Side-chain swaps in a minibinder against ScpB

A tyrosine stands out at one end of this site, a large ring on a target helix that otherwise offers mostly alanines and other aliphatic side chains. From there the site runs across loops and helices to a patch of strands. The target is the chromosome segregation and condensation protein ScpB from Roseobacteraceae, and the binder has 87 residues and three helices.

Target sequence: MAKDRSDPELDRELADLPPELRWREWMRRIEAVLFASAAPVPRDDLARVVGQGVSIDLLVEDLSADLERRAFEIAQVAGGWIFRTLPAYAPAIRAAADVGNQLLDLSEFDVAVLAAIAYHQPITRDGLKDIFGKEISRDLIGRLHARDLIGTVSLST

Starting binder: SSSEEEEELEEKERQFQAALDELRELAERFSSSSDEKEQFQLAVQMLRVIIKLFKLAVFFGNPQYKRKLNSILKAAFLLFKNARKSQ

Predicted structure:
């Protein structure tokens, strides 16, 4: 009969590796956990993927040294460690097309329009005009639609 | 100095957590409201907080933060749409 297979428990100690390779593997585990996280990673979480009693601070310090020439770095905050891009590359990130850039360009009025679309949809441009007392830019509506943030807006031409 | 950079990073993280808490609170008020005008005003406030979160995420430059915020934005839009339907 076929047996259920389950993931083996993580080998934290890596006792079969030479010490240098063990240290490097632990560094890579920390790197992977930080890369996958959408929140600061606490010390205890990192400790679960490396050998017991191993200094997380020393591993992170060595990993940080490996990253010296990269466009991102490890930063420590109250909740733990995060990856962040170097500030020098923020303009390049903003130039890339993404939803964040489109949202950051919105005025206070544009935010109110976005809320009206999201709350009242389906709605026409005439319906938006009735709410706000003026015509709503096709450019704004086009940006919101291209991001698929609110689905299809029913517009009258 | 590195000490000033560390202080700025901690402040931004505090602002991010505070904004997440504010968004949660606004969402709870939105869900408990049955007044259309109040719900719309809360939706505007929620979007302003979400935009603040995106600005903070740009400062961190962490793509996982942006993915989380995209999911939060989609959830907020679904919340707005469903409240309208129930009226």
């Amino acid at each position: 009969m076929a047996k259920d297979r389950s993931d083996p428990e993580l080998d934290r100690e890596l006792a079969d590796l030479p010490p240098e390779l063990r240290w490097r593997e632990w560094m890579r585990r920390i790197e992977a956990v930080l890369f996958a996280s959408a929140a600061p990673v606490p010390r205890d979480d990192l400790a679960r993927v490396v050998g017991q009693g191993v200094s997380i601070d020393l591993l992170v310090e060595d990993l940080s040294a490996d990253l010296e020439r990269r466009a991102f770095e490890i930063a420590q905050v109250a909740g733990g460690w995060i990856f962040r891009t170097l500030p020098a590359y923020a303009p390049a990130i903003r130039a890339a097309a993404d939803v964040g850039n489109q949202l950051l360009d919105l005025s206070e009025f544009d935010v109110a329009v976005l809320a009206a679309i999201a709350y009242h949809q389906p709605i026409t441009r005439d319906g938006l005009k009735d709410i706000f007392g003026k015509e709503i830019s096709r450019d704004l509506i086009g940006r919101l639609h291209a991001r698929d943030l609110i689905g299809t807006v029913s517009l009258s031409t | 100095s590195s000490s000033e950079e560390e202080e700025e990073l901690e402040e931004k993280e505090r602002q991010f957590q505070a904004a997440l808490d504010e968004l949660r609170e606004l969402a709870e008020r939105f869900s408990s409201s049955s007044d259309e005008k109040e719900q719309f005003q809360l939706a505007v406030q929620m979007l302003r907080v979400i935009i603040k979160l995106f600005k903070l995420a740009v400062f961190f430059g962490n793509p996982q933060y942006k993915r989380k915020l995209n999911s939060i934005l989609k959830a907020a839009f679904l919340l707005f749409k469903n409240a309208r339907k129930s009226q």

All structures and binding changes here come from a computer model's assessment of each variant, not from measurement. Each design is made from the best one so far, called the reference, and compared with it. ScpB residues are marked as the target's, and all others are the binder's.

After Val44Ile/Ile51Gln/Phe77Leu, the binder is predicted to gain affinity over the starting design. On helix 2, Ile44 keeps valine's contact with target Ala115 and also reaches target Ala112. Ile51 lay against target Val111, whereas Gln51 hydrogen bonds to the backbone of target Leu103 and Leu106. On helix 3, the smaller Leu77 keeps target Leu114 but lets go of target Ala118. An amide satisfying exposed backbone is a plausible source of the gain, though no swap is isolated. This becomes the reference.

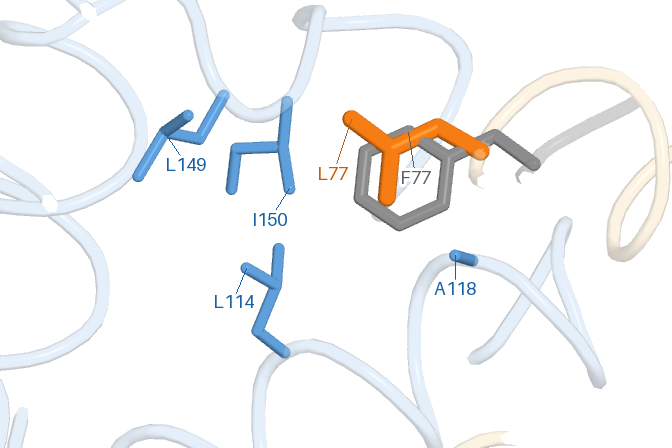
Phe77Leu, with the old side chain gray, the new one orange, and target Leu114, Ala118, Leu149 and Ile150 blue. Dashes in these pictures mark polar contacts in a single prediction; the discussion ignores those that don't recur across predictions.

The binder with Ile44Thr/Phe60Leu/Leu77Tyr is modelled as a much weaker hit than the reference. Thr44 keeps the same neighbours but brings a hydroxyl to nonpolar alanines. At the end of helix 2, Phe60 rested on target Ile82, which leucine only grazes, and nearby Asn62 loses its hydrogen bond to the backbone of target Phe83. Tyr77 leaves target Leu114 for target Ala118 and bonds to the backbone of target Leu149, apparently too little to offset poorer hydrophobic packing.

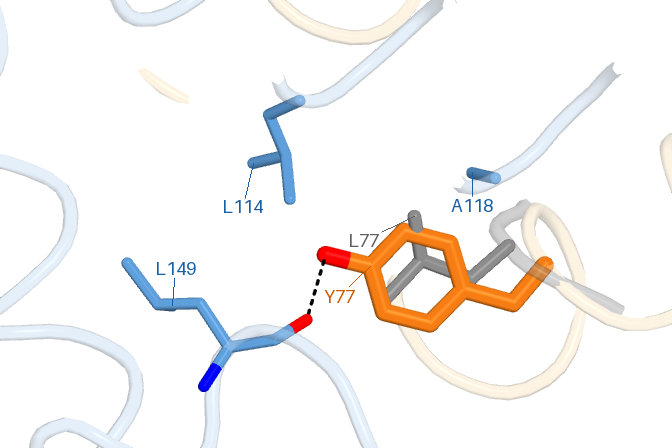
Leu77Tyr beside target Leu114, Ala118 and Leu149.

Consider Glu13Asp/Glu36Leu/Phe40Glu, which is predicted to worsen binding sharply. Phe40 on helix 2 covered target Ala115, Ala116 and the prominent Tyr119, and glutamate keeps only the tyrosine. Leu36 largely slips off that ring, while the shorter Asp13 on helix 1 loses target Pro40. Putting a charge beside a nonpolar patch is probably costly, although the other swaps may contribute.

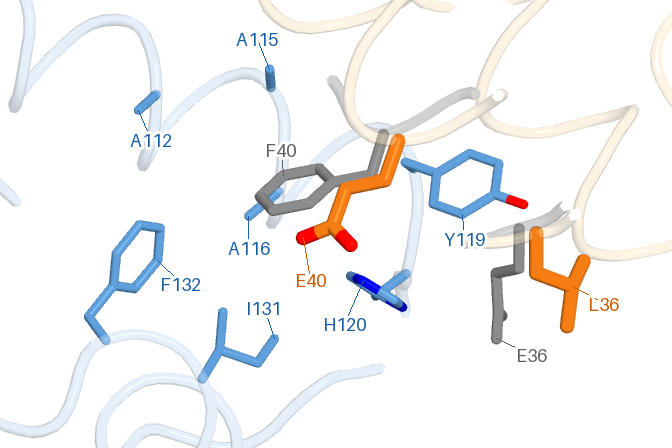
Phe40Glu and Glu36Leu near target Ala115, Ala116, Tyr119 and His120.

After Phe30Met/Ile44Tyr/Phe59Leu, expect a loss in affinity relative to the reference. Met30 on helix 1 gives up the contact with target Tyr119, and Leu59 loses a faint one with target Arg84. Tyr44 shifts from target Ala115 toward target Val111, perhaps because the ring is too large for isoleucine's space. Arg48 gains a salt bridge to target Glu108, but Leu9 and Glu10 come away from target Val77.

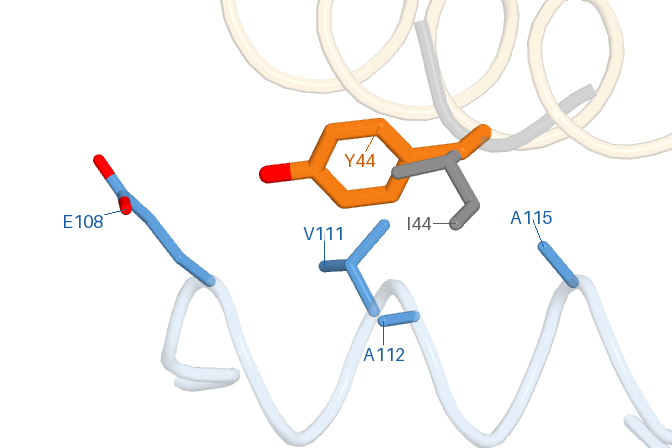
Ile44Tyr with target Glu108, Val111, Ala112 and Ala115.

The binder with Phe30Arg/Leu73Asn/Arg84Tyr is a far weaker predicted hit. In the reference, Phe30 and helix 3's Arg84 both lean on target Tyr119, and Leu73 sits against target Leu103 and Leu149. The variant cannot be placed reliably, so there are no new contacts to explain the result. Making two hydrophobic contact residues polar is a reasonable suspect.

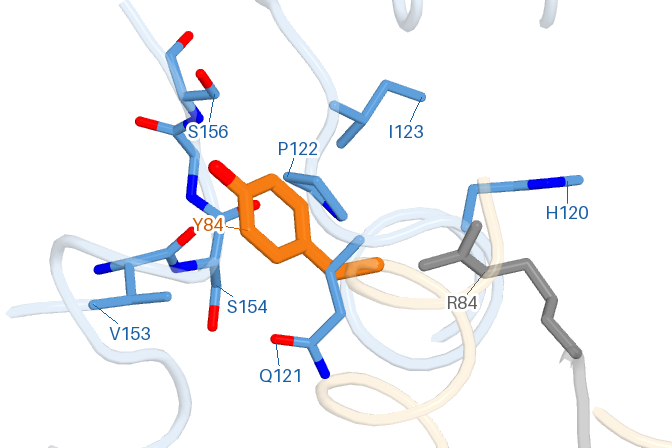
Arg84Tyr, with the variant laid onto the earlier design's pose, near target His120, Gln121 and Pro122.

Consider Glu6Gln, which in the model leaves binding about where it was. Glu6, early in helix 1, had no lasting partner. Glutamine hydrogen bonds to the backbone of target Gln76, but Glu10 loses its hold on target Val77 and Ala78, so the effects may cancel. The reference stays.

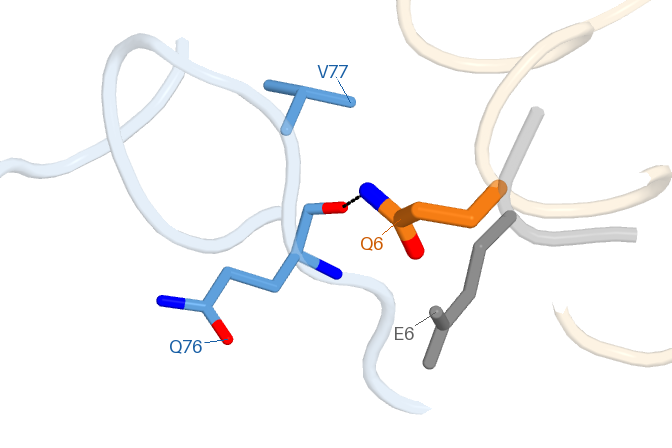
Glu6Gln next to target Gln76 and Val77.

After Glu10Tyr, computed affinity is on a par with the reference. Glutamate touched target Val77 and bonded to the backbone of target Ala78. The ring trades that bond for packing along target Gln76, Val77 and Ala78, and Glu5 picks up a salt bridge to target Arg84. It looks like an even exchange, and the swap is not kept.

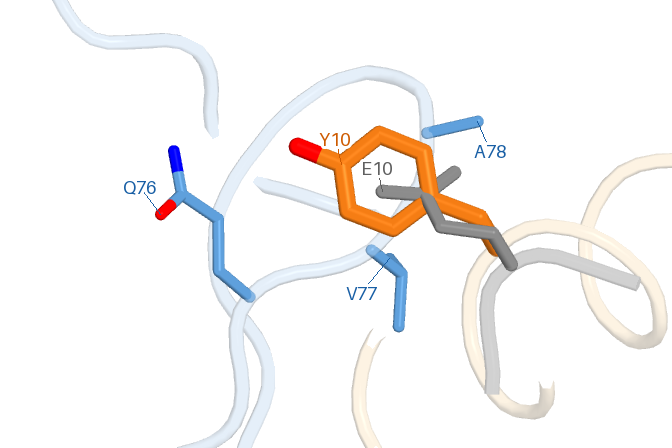
Glu10Tyr alongside target Gln76, Val77 and Ala78.

The binder with Glu10Asp is predicted to be a comparable hit. The shorter acid still reaches target Val77 and the backbone of target Ala78. Glu5 again pairs with target Arg84 but also nears the like-charged target Glu73, and Glu36 leaves target Tyr119. Position 10 seems tolerant, and the reference is unchanged.

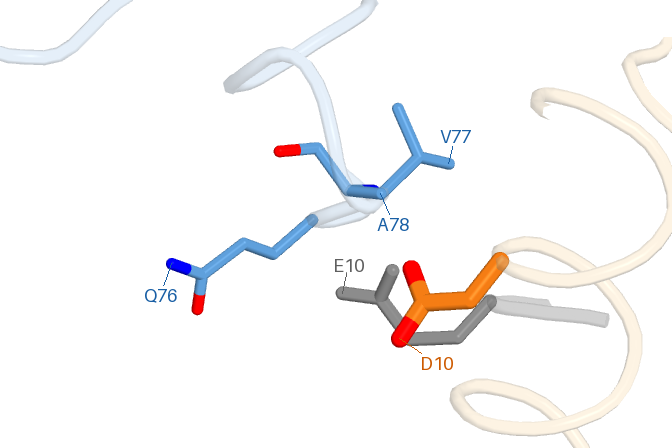
Glu10Asp alongside target Gln76, Val77 and Ala78.

Consider Val58Phe/Tyr65Lys/Arg84Gly, which is expected to improve binding. Val58 on helix 2 touched target Leu104, while phenylalanine reaches across to target Ala90 and Arg94. Tyr65 on helix 3 lay over target Ala38 and Ala39, and lysine stays on the former while adding a bond to its backbone. Asn62 and Phe60 gain hydrogen bonds with target Ser37 and Arg84, respectively. Gly84 surrenders most of arginine's contact with target Tyr119 and His120, a loss the other changes may outweigh. All three swaps enter the reference.

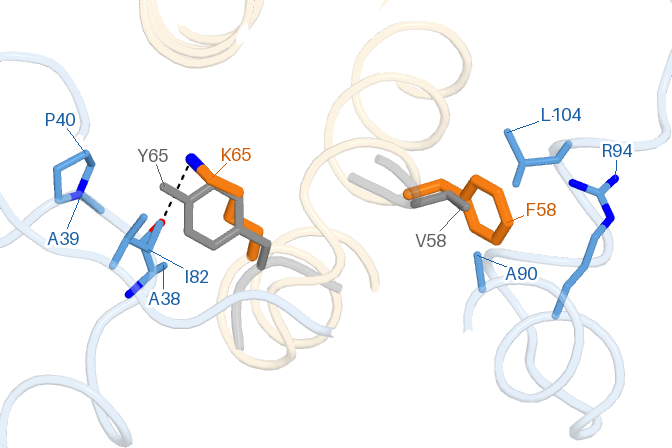
Tyr65Lys and Val58Phe with target Ala38, Ala39, Ala90, Arg94 and Leu104.

After Phe40Leu/Gln64Arg/Lys81Ala, the binder shows a predicted loss in affinity against this new reference. Phe40 spanned target Ala115, Ala116, Tyr119 and Ile131, but leucine keeps only target Ala116. At the start of helix 3, Arg64 lacks glutamine's bond to the backbone of target Phe35. Ala81 retains its main-chain bond to target Ala118 but loses target Gln121. Each swap gives something up, so the blame may be shared.

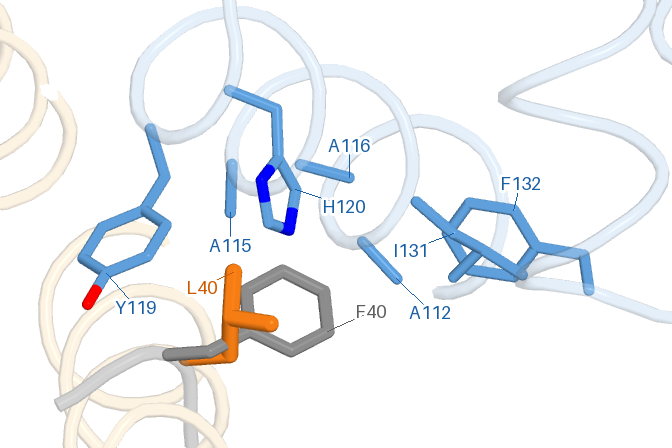
Phe40Leu among target Ala115, Ala116, Tyr119 and Ile131.

The binder with Gln39Ala/Ala43Ile/Asn62Gln is computed to be a much weaker hit. On helix 2, Ala39 cannot make glutamine's hydrogen bond to target Tyr119. The bulkier Ile43 now meets that ring and target Ala115, but Phe30 and Phe40 lose the ring, possibly through crowding. In the loop after helix 2, Asn62 bridged the backbones of target Ser37 and Phe83, and the longer glutamine bonds only to the latter.

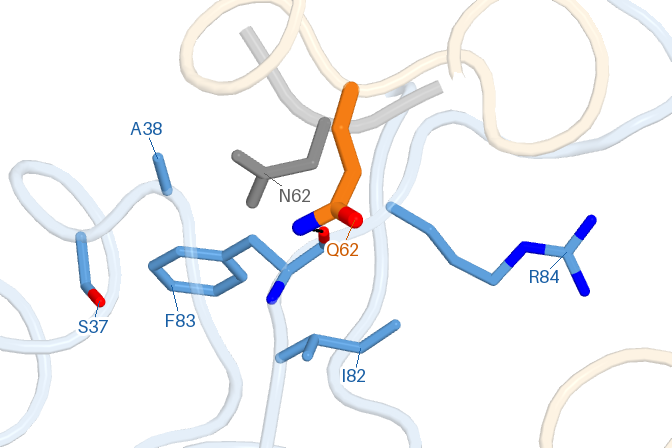
Asn62Gln near target Ser37, Ile82, Phe83 and Arg84.

Consider Gln39Phe/Phe40His/Asn62Ser, which greatly worsens modelled binding. Phe39 touches target Tyr119 without the hydrogen bond. The more polar His40 keeps the target alanines but loses target Tyr119 and Ile131. Ser62 makes no stable contact, presumably being too short to bridge as asparagine did.

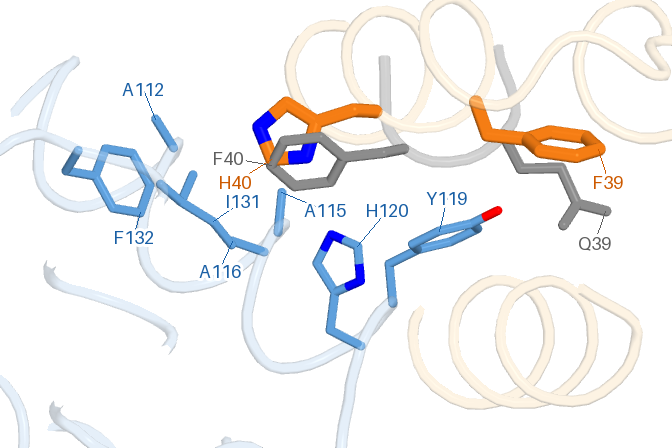
Phe40His and Gln39Phe with target Ala115, Ala116, Tyr119 and Ile131.

After Phe54Leu/Asn62Leu/Phe80Met, affinity is predicted to fall below the reference. Leu54 on helix 2 loses target Leu104, and Met80 on helix 3 loses target Tyr119. Leu62 is close to asparagine in size, but its side chain cannot hydrogen bond, and the main-chain bonds from Phe59 and Phe60 to target Arg84 also disappear. New hydrogen bonds from Lys66 and Asn70 to target Asn101 and Gly100 apparently do not compensate.

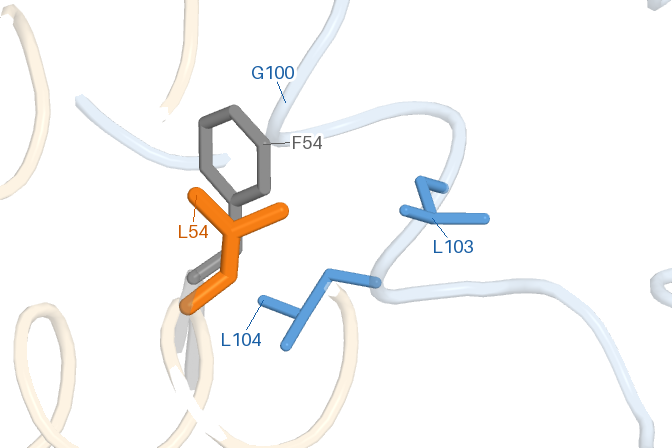
Phe54Leu against target Gly100, Leu103 and Leu104.

The binder with Phe40Ile/Gly61Ala/Gln64Arg comes out as a weaker hit in the prediction. Ile40 contacts target Tyr119 and His120 but leaves the target alanines. Gly61 in the loop bonded through its backbone to target Thr85, whereas alanine merely rests there, perhaps because the turn needs glycine's flexibility. Arg64 bonds to the backbone of target Ala36 in place of target Phe35.

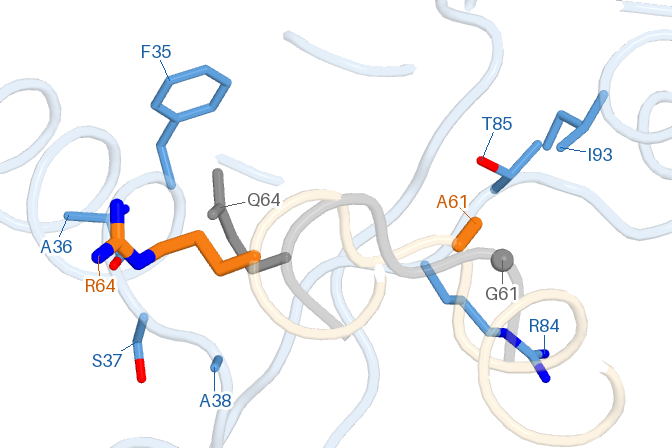
Gln64Arg and Gly61Ala with target Phe35, Ala36, Arg84 and Thr85.

Consider Lys66Met, which improves predicted binding and is carried forward. Lys66 on helix 3 formed a salt bridge with target Asp98, while methionine only brushes target Ala97, so its own contacts do not explain the gain. Elsewhere, Phe58 adds target Ala97 and Gly100, and Gln51 adds target Val111. Removing the charge may let this region settle closer. Phe40 loses target Tyr119 and Ile131, and Phe60 its bond to target Arg84, so those contacts seem dispensable.

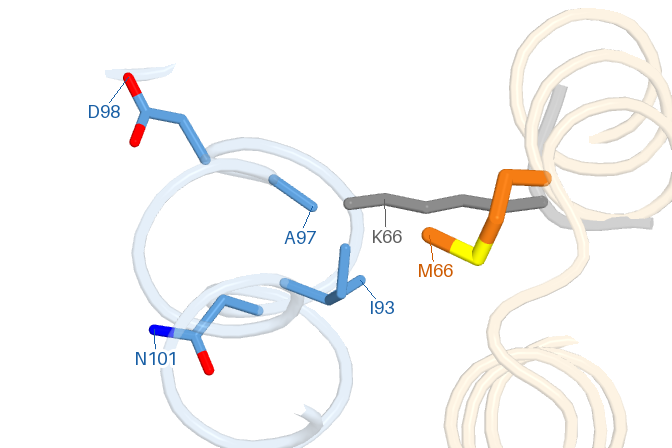
Lys66Met near target Ile93, Ala97, Asp98 and Asn101.

That design is the best overall and is predicted to bind far better than the start. It carries Val44Ile/Ile51Gln/Val58Phe/Tyr65Lys/Lys66Met/Phe77Leu/Arg84Gly.

Final binder: SSSEEEEELEEKERQFQAALDELRELAERFSSSSDEKEQFQLAIQMLRVIQKLFKLAFFFGNPQKMRKLNSILKAALLLFKNAGKSQ

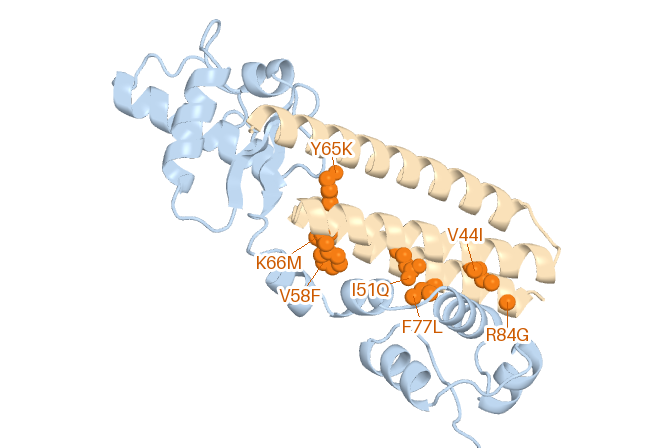
The final complex, with the target pale blue, the binder pale orange, and side chains that differ from the start as orange spheres.

For this target, the predictions favor hydrophobic cover over its helices: Phe40, Ile44 and Leu47 on the alanine-rich face, and Phe54 and Phe58 along the stretch from target Ile93 to Leu104. Around target Tyr119, they favor the rings of Phe30 and Phe80 with a hydrogen bond from Gln39. Exposed target backbone appears to want polar partners of suitable reach, namely Gln51, Asn62, Gln64 and Lys65, with glycine at 61 in the turn. Methionine is preferred to lysine at 66, the only gain traced to a single swap. The other preferences are inferred from contacts and grouped swaps.

The swaps tried at 6 and 10 make little predicted difference. What the predictions suggest avoiding is replacing Phe40 or Asn62, putting a polar or oversized side chain at 44 or arginine at 64, and trading nonpolar packing for an extra salt bridge.